The target is a cyanovirin-containing protein from Alphaproteobacteria.

Target sequence: MRNILFAASAAMVFAATAGTPAFANSTFPYTCSNTSFEWNASGQPTIQSTCLQANGSPHATSLVLMGISNQNGRLTQGTGASTFQQSCGSIKILIDGPIVTLSAYCRSSSGSNQPTSLSLNNIGNMNGNLTQQ

Starting minibinder sequence: DELAELKERALAALRAAKAGEARIRFFPYSDEDARLQVVVTDPDGDREVFNLFVRNPERDGDTLRLEVDIGPETHVFTLDADQLEQ

Structure prediction before any mutation:
């Protein structure tokens, strides 16, 4: 059972190409643990986590997820406030190394709940605080 | 099967909540829709969080009847209404 705190050096191999967000990553999983999706006191969708500060101390932190909507049963990234929480359930965060995925069942126009996922990109840990970069 | 695992774990979490063995947060959105969060903490201190959509919450005396969406399915679930009051 190995601690992965030492493996934070994967910032090299993507060249952005216009129009296709292929495997944009989030770095916070390397220094954060106990990450989950939760609604905050205002009912906004958030990521909650415990992240290491620069001094090594753990710090509880959260980040409001912005711009995510349900488009006919599919999670879609846009701008502004998220609305997907109004018609999606079974919501969770899946983490596989630097790949962070929002997973849910979202209502389609036919009324059925369909499985869908969305990559959560460019989220990092800045001195114990989740930040959108 | 990912759906079978989701159902098994979500139903177990709801049973734990009914037994007072898990924390529940309930977020009404309208008269007809709500969100339910169940947090299960295992003996090792690890948390598992279930964020579920709820339809048509109804109070019937001391109980609250919820139609809880788990994946593509809807399950009727009841719990003591006092569990949601703080």

All structures and outcomes below were computed, and none has been checked by experiment.

The first trial changed Leu36 to Met in the binder's second strand, and the predicted interaction was essentially undisturbed. Both hydrophobic side chains only grazed target Trp39, so the exchange probably mattered little to the interface. The starting design remained the parent, the best design so far and the basis for the next trial.

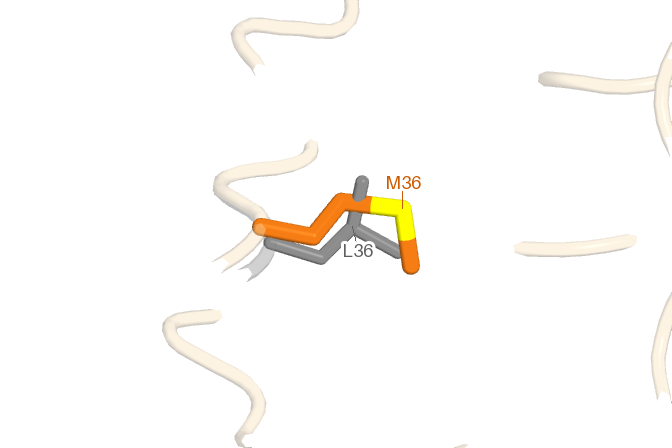
Leu36 to Met, with the old side chain gray and the new one orange; target residues, blue in the close-ups, are too distant to appear here. Throughout, dashed lines are the polar contacts of just the one model drawn; the text counts only contacts that most of the models share.

With Leu52 changed to Met in the third strand, predicted binding was reduced. Either residue made only marginal contact with target Trp39 and Ser90, so the contacts did not explain the loss. Leu52 was retained.

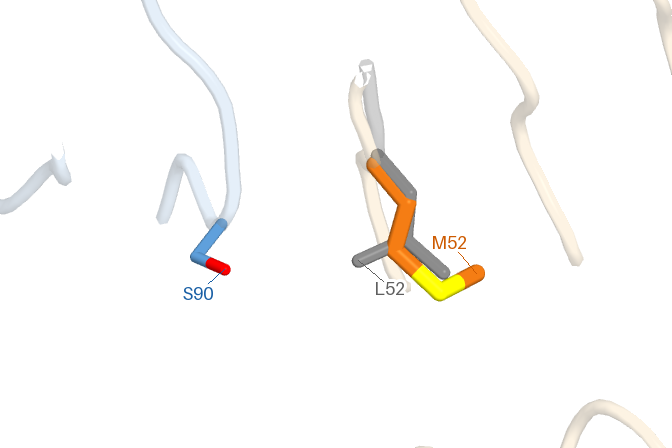
Leu52 to Met, beside target Ser90.

Leu3 to Glu, in the first helix, improved predicted binding over the parent. Leucine had scarcely reached target Tyr105, whereas glutamate packed against it and formed a hydrogen bond. A carboxylate can accept a hydrogen bond from a tyrosine hydroxyl, which may explain the advantage of a polar residue here. Glu3 was carried forward.

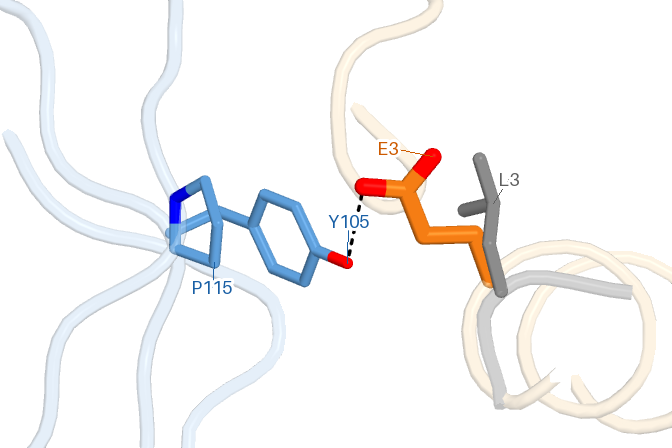
Leu3 to Glu, with target Tyr105 and Pro115.

Changing Asn51 to Pro in the third strand made the binder a better predicted partner for the target. Proline gave up asparagine's side-chain hydrogen bonds to the backbone of target Phe37 and Ile91. It still packed against Phe37, Trp39 and Ile91 and kept the backbone hydrogen bonds with Ser90 and Ile91.

Elsewhere, binder Phe27 gained packing on target Gly43, binder Arg35 packed on target Gln85, and binder Gln37 bonded to the backbone of target Trp39. Proline often disrupts strands, but here its rigid, nonpolar ring may have suited the hydrophobic patch and settled the surrounding sheet. Pro51 entered the parent.

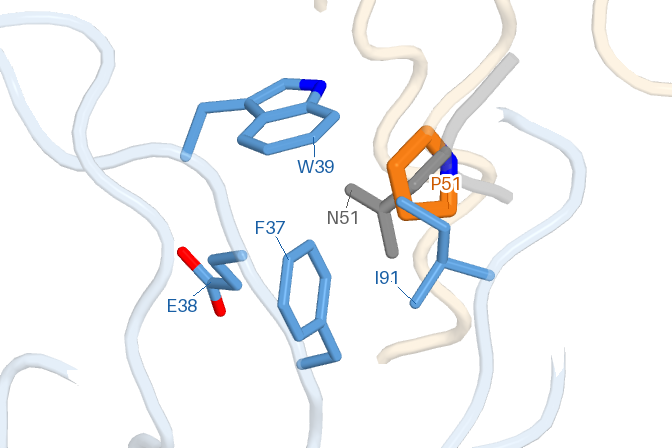
Asn51 to Pro, among target Phe37, Glu38, Trp39 and Ile91.

Upon mutation of Tyr29 to Arg in the first strand, the modelled interaction was reinforced. Tyrosine had packed on target Gln86 and hydrogen-bonded to it; the long, flexible arginine did both and also bonded to its backbone. Binder Arg25, Arg35 and Gly71 gained contacts with target Ala41, Gly43 and Asn113, respectively. Meanwhile, binder Pro51 lost its backbone bond with target Ile91, and binder Phe53 its packing on target Cys88. The benefit may therefore have come from a wider adjustment of the interface. Arg29 was kept.

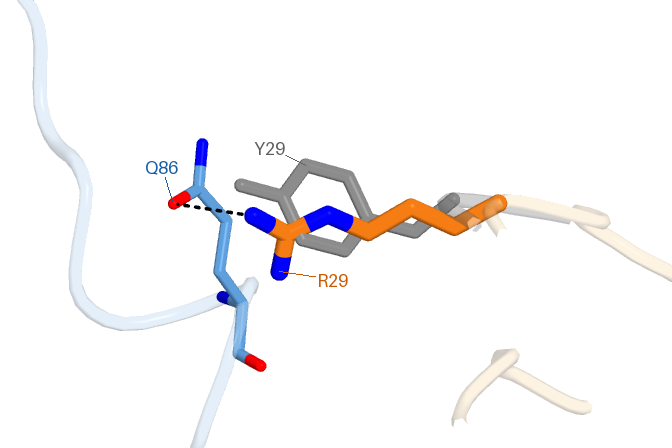
Tyr29 to Arg, beside target Gln86.

With Arg47 changed to Gly in the third strand, expected binding fell sharply, and no reliable bound arrangement emerged. Arginine had formed a salt bridge with target Glu38. Glycine cannot supply that charge and also tends to destabilize strands, so either effect could have contributed. Arg47 stayed.

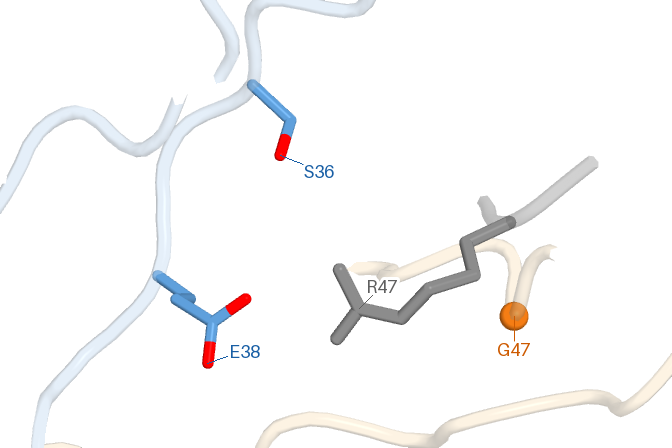
Arg47 to Gly, overlaid on the parent's pose, with target Ser36 and Glu38.

The next trial combined Arg29 to Glu, Asp33 to Gln and Phe53 to Leu, and predicted binding improved over the parent. Glu29 held no consistent target contact, giving up arginine's bonds to Gln86. In the second strand, Gln33 brushed target Gln86, as aspartate had, and now also Arg107. In the third, Phe53 had rested on target Gln86 and Ser87, whereas Leu53 lay along Ser87, Cys88 and Gly89. Binder Arg35 lost its packing on target Gly43.

Leucine may have fitted that stretch of the target better, but no mutation could be credited individually. The bonds from position 29 were evidently dispensable in this combination. All three mutations were carried forward.

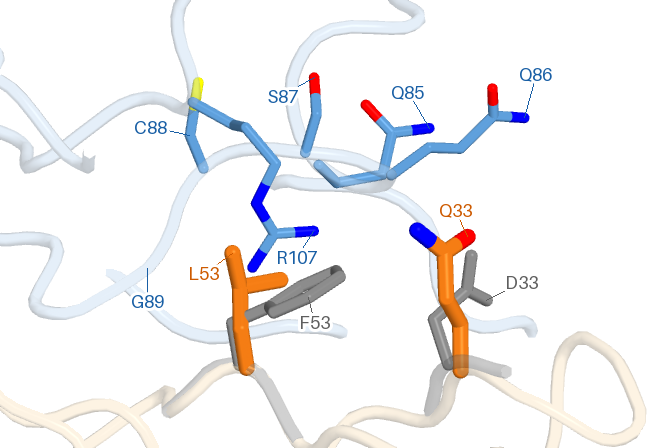
Phe53 to Leu and Asp33 to Gln, with target Gln85 through Gly89 and Arg107.

Changing Arg35 to Trp in the second strand made the binder a far poorer predicted partner, without a dependable placement on the target. In the parent, arginine packed on target Trp39 and Gln85 and hydrogen-bonded to the backbone of Gly43. A bulky, rigid indole probably could not reproduce this combination of a slender stem and a polar tip. The mutation was discarded.

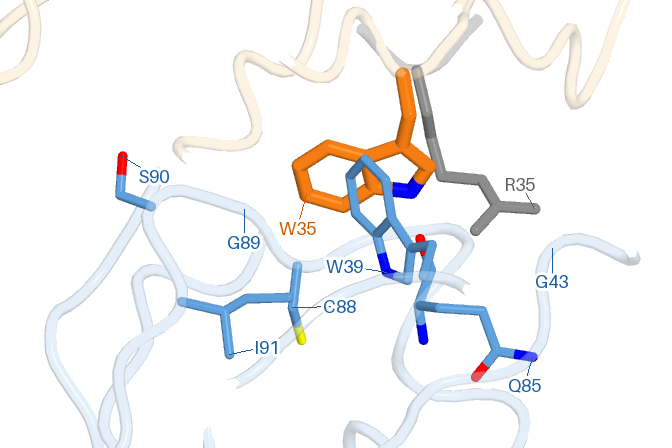
Arg35 to Trp, overlaid on the parent's pose, near target Trp39, Gly43 and Gln85.

Upon mutation of Arg35 to Phe, the modelled interaction was severely undermined, again leaving the complex uncertain. Phenylalanine is smaller than tryptophan but has no side-chain hydrogen-bond donor. Together, the two trials suggested that an aromatic ring near target Trp39 was no substitute for arginine's reach and polarity. Arg35 was retained.

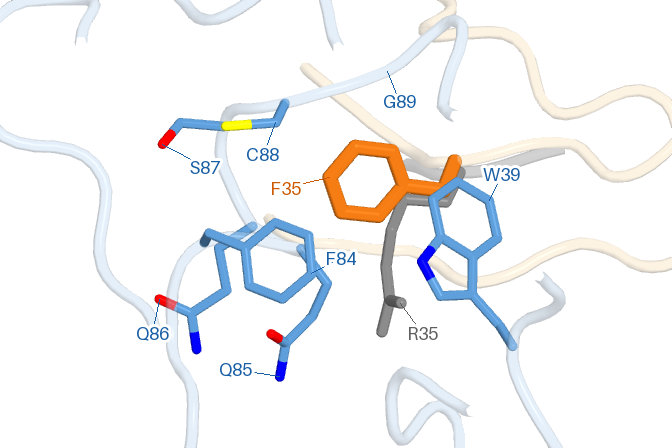
Arg35 to Phe, overlaid on the parent's pose, near target Trp39, Gln85 and Gln86.

With Glu3 to Lys, Arg25 to Leu and Leu52 to Phe applied together, predicted binding was greatly reduced, and no convincing complex was found. Lysine reversed the charge of the residue bonded to target Tyr105. In the first strand, Arg25 had packed on target Ala41 and bonded to the backbone of Trp39, a bond that leucine's side chain cannot make. Phenylalanine added bulk at a position that had only skimmed the target. These effects could not be separated, and the parent stood.

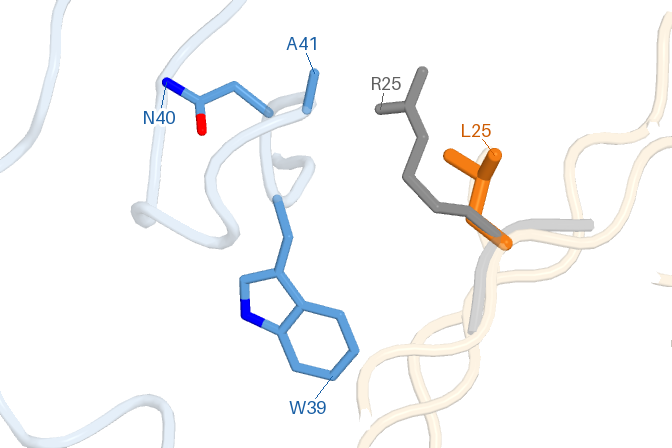
Arg25 to Leu, overlaid on the parent's pose, with target Trp39, Asn40 and Ala41.

Gly71 to Leu, in a binder loop, caused predicted binding to deteriorate markedly, with no trustworthy docking. The glycine backbone had hydrogen-bonded to target Ser90 and Asn113. Glycine permits close approach and backbone angles that other residues disfavor, so leucine may have crowded the target or reshaped the loop. Gly71 was kept.

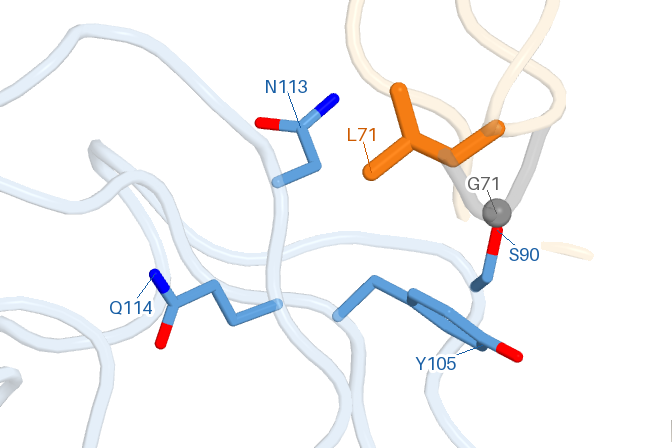
Gly71 to Leu, overlaid on the parent's pose, with target Ser90, Tyr105 and Asn113.

Reverting Pro51 to Asn made the binder a much weaker partner in the prediction. Asparagine kept the local packing and restored the hydrogen bonds to the backbone of target Phe37 and Ile91, while binder Gln33 gained one to the backbone of target Gln86. However, binder Leu6, Arg25 and Phe27 lost their packing on target Ser90, Ala41 and Gly43, respectively. As in the earlier exchange at this position, the fit of the wider interface seemed to matter more than added hydrogen bonds. Pro51 stayed.

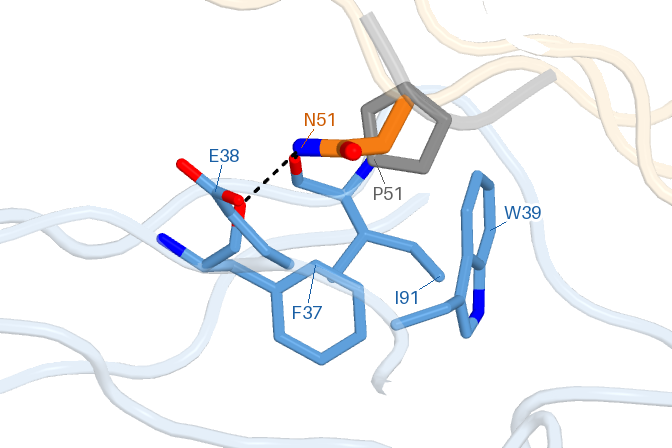
Pro51 to Asn, among target Phe37, Glu38, Trp39 and Ile91.

Upon the combined mutation of Arg35 to Gln, Gln37 to Met and Leu53 to Ile, the modelled interaction was badly undermined, and the binder's position became uncertain. Glutamine shortened the side chain that had reached the backbone of target Gly43. Gln37, in the second strand, had packed on target Glu38 and Trp39 and bonded to the Trp39 backbone; methionine lacks its amide group. Isoleucine altered the shape presented to target Ser87 through Gly89. Any of these could have contributed, and none was adopted.

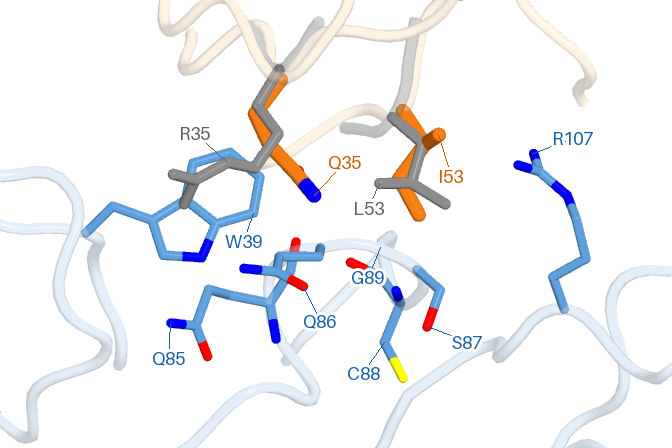
Leu53 to Ile and Arg35 to Gln, overlaid on the parent's pose, with target Trp39 and Gln85 through Gly89.

With Gln33 to Tyr, Asp69 to Glu and Gly71 to Tyr applied, expected binding dropped steeply, and no bound structure could be assigned with confidence. Gln33 had been peripheral, but Asp69, in the fifth strand, had formed a salt bridge with target Arg107 and a hydrogen bond with Asn113. Glutamate preserved the charge while lengthening its reach. Tyrosine at position 71 may have caused the same difficulty as leucine, although this trial did not isolate it. The parent was unchanged.

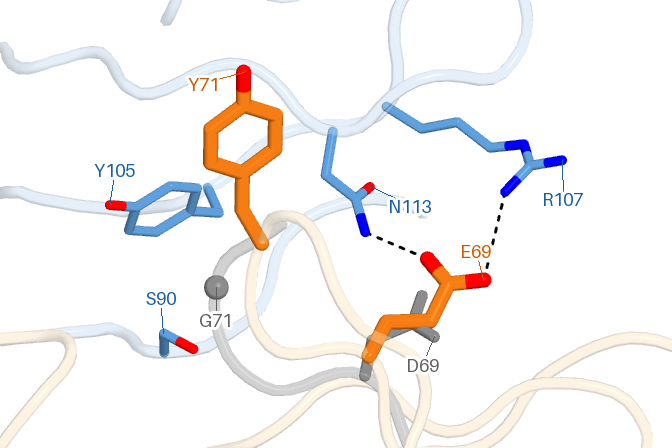
Gly71 to Tyr and Asp69 to Glu, with target Ser90, Tyr105, Arg107 and Asn113.

Phe27 to Leu, in the first strand, left predicted binding far below that of the parent and gave no credible complex. The phenyl ring had packed against target Trp39 and Gly43. Leucine is also hydrophobic, but it probably lacked the broad, flat face needed to cover this surface. Phe27 was retained.

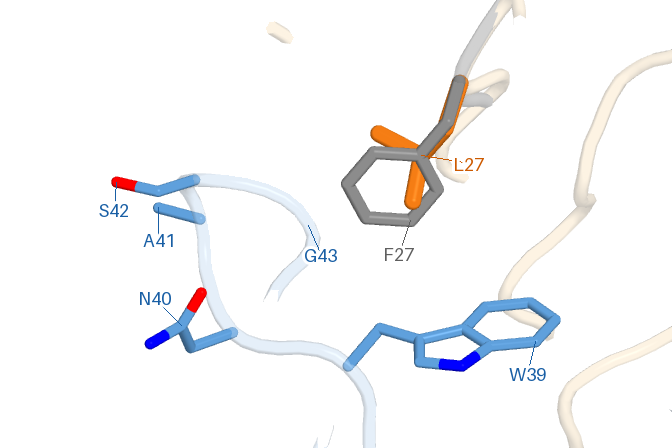
Phe27 to Leu, overlaid on the parent's pose, with target Trp39 through Gly43.

Together, Arg35 to Trp, Pro51 to Phe and Ile70 to Val made the binder a far worse predicted partner, with no well-defined placement. Trp35 had already been strongly unfavorable alone and could have accounted for the result. Little could therefore be learned about putting a larger ring against target Phe37, Trp39 and Ile91, or about trimming Ile70, which lay in the fifth strand and only grazed target Ser90. The set was discarded.

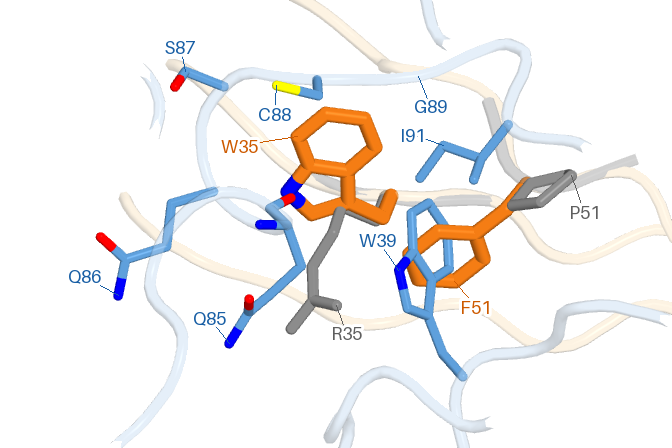
Pro51 to Phe and Arg35 to Trp, overlaid on the parent's pose, near target Trp39, Gln85 and Ile91.

Upon mutation of Glu3 to Val, Gln37 to Arg and Ile70 to Leu, the modelled interaction was heavily undermined, and the docking was unresolved. Valine could not keep the side-chain hydrogen bond to target Tyr105. Arginine might have complemented target Glu38, but it was longer than the glutamine that had bonded to the Trp39 backbone. Position 70 had contributed little direct contact. The cause could not be assigned to one mutation, and the parent was kept.

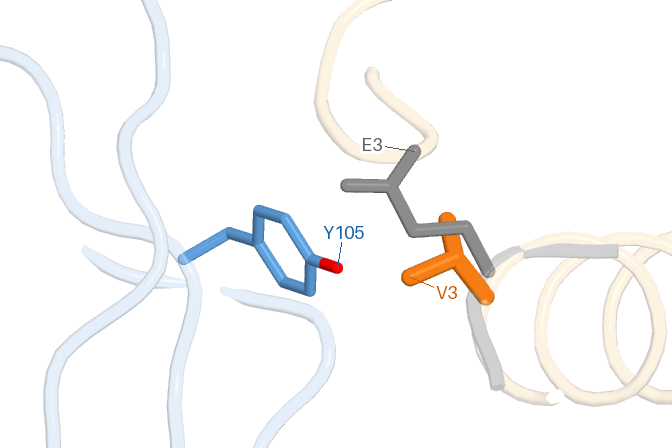
Glu3 to Val, overlaid on the parent's pose, beside target Tyr105.

With Leu53 changed to Val, predicted binding was greatly reduced, and no reliable complex remained. Valine is shorter and branches nearer the backbone, so it may have failed to reach target Ser87 through Gly89. Both phenylalanine and leucine had supported a modelled complex, whereas isoleucine, branched like valine, had appeared in an unfavorable combination. Leu53 stayed.

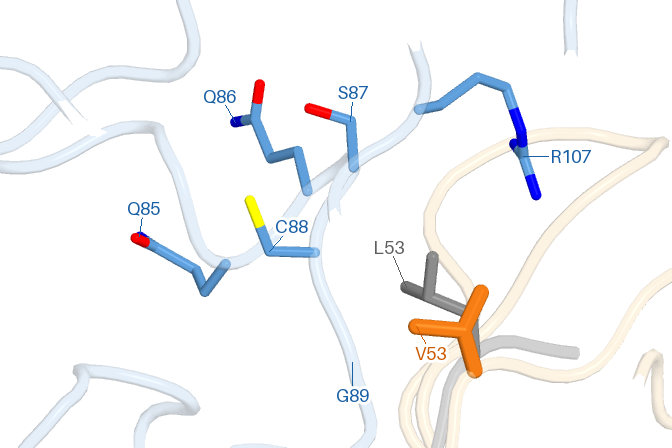
Leu53 to Val, overlaid on the parent's pose, with target Gln85 through Gly89 and Arg107.

The best design overall came from the seventh trial and differed from the start by Leu3 to Glu, Tyr29 to Glu, Asp33 to Gln, Asn51 to Pro and Phe53 to Leu. It was predicted to bind far better than the starting design, with a confidently modelled interface.

Final sequence: DEEAELKERALAALRAAKAGEARIRFFPESDEQARLQVVVTDPDGDREVFPLLVRNPERDGDTLRLEVDIGPETHVFTLDADQLEQ

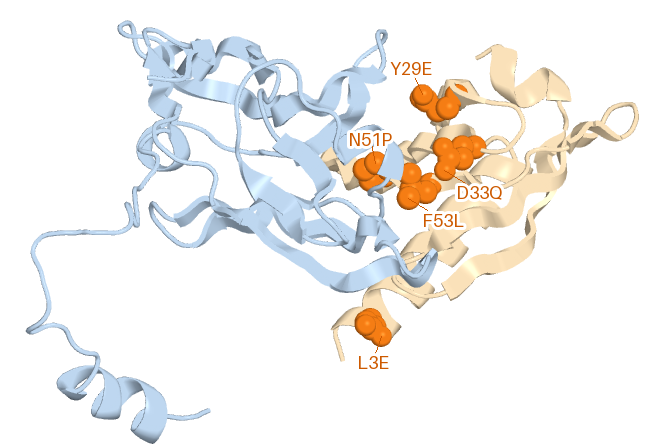
The final complex, with the target pale blue, the binder pale orange and the side chains that differ from the start as orange spheres.

Against this target, the predictions favored close packing around Trp39 and the stretch from Ser87 to Ile91, supported by well-placed polar groups. On the binder, that meant an aromatic ring at position 27, proline at 51, and a side chain with leucine's reach at 53. Arg35 combined packing with a bond to the backbone of target Gly43, and Gly71 brought its own backbone up to target Ser90 and Asn113. A positive charge at binder position 47 complemented target Glu38, and glutamate at position 3 suited target Tyr105. Binder Arg25, Gln37 and Asp69 also made polar contacts, although none was tested alone.

The predictions disfavored aromatic residues at binder position 35, a bulky side chain at 71, glycine at 47, leucine at 27, valine at 53 and, less strongly, methionine at 52. They also disfavored trading Pro51 for asparagine, whose extra hydrogen bonds came with a loss of packing elsewhere.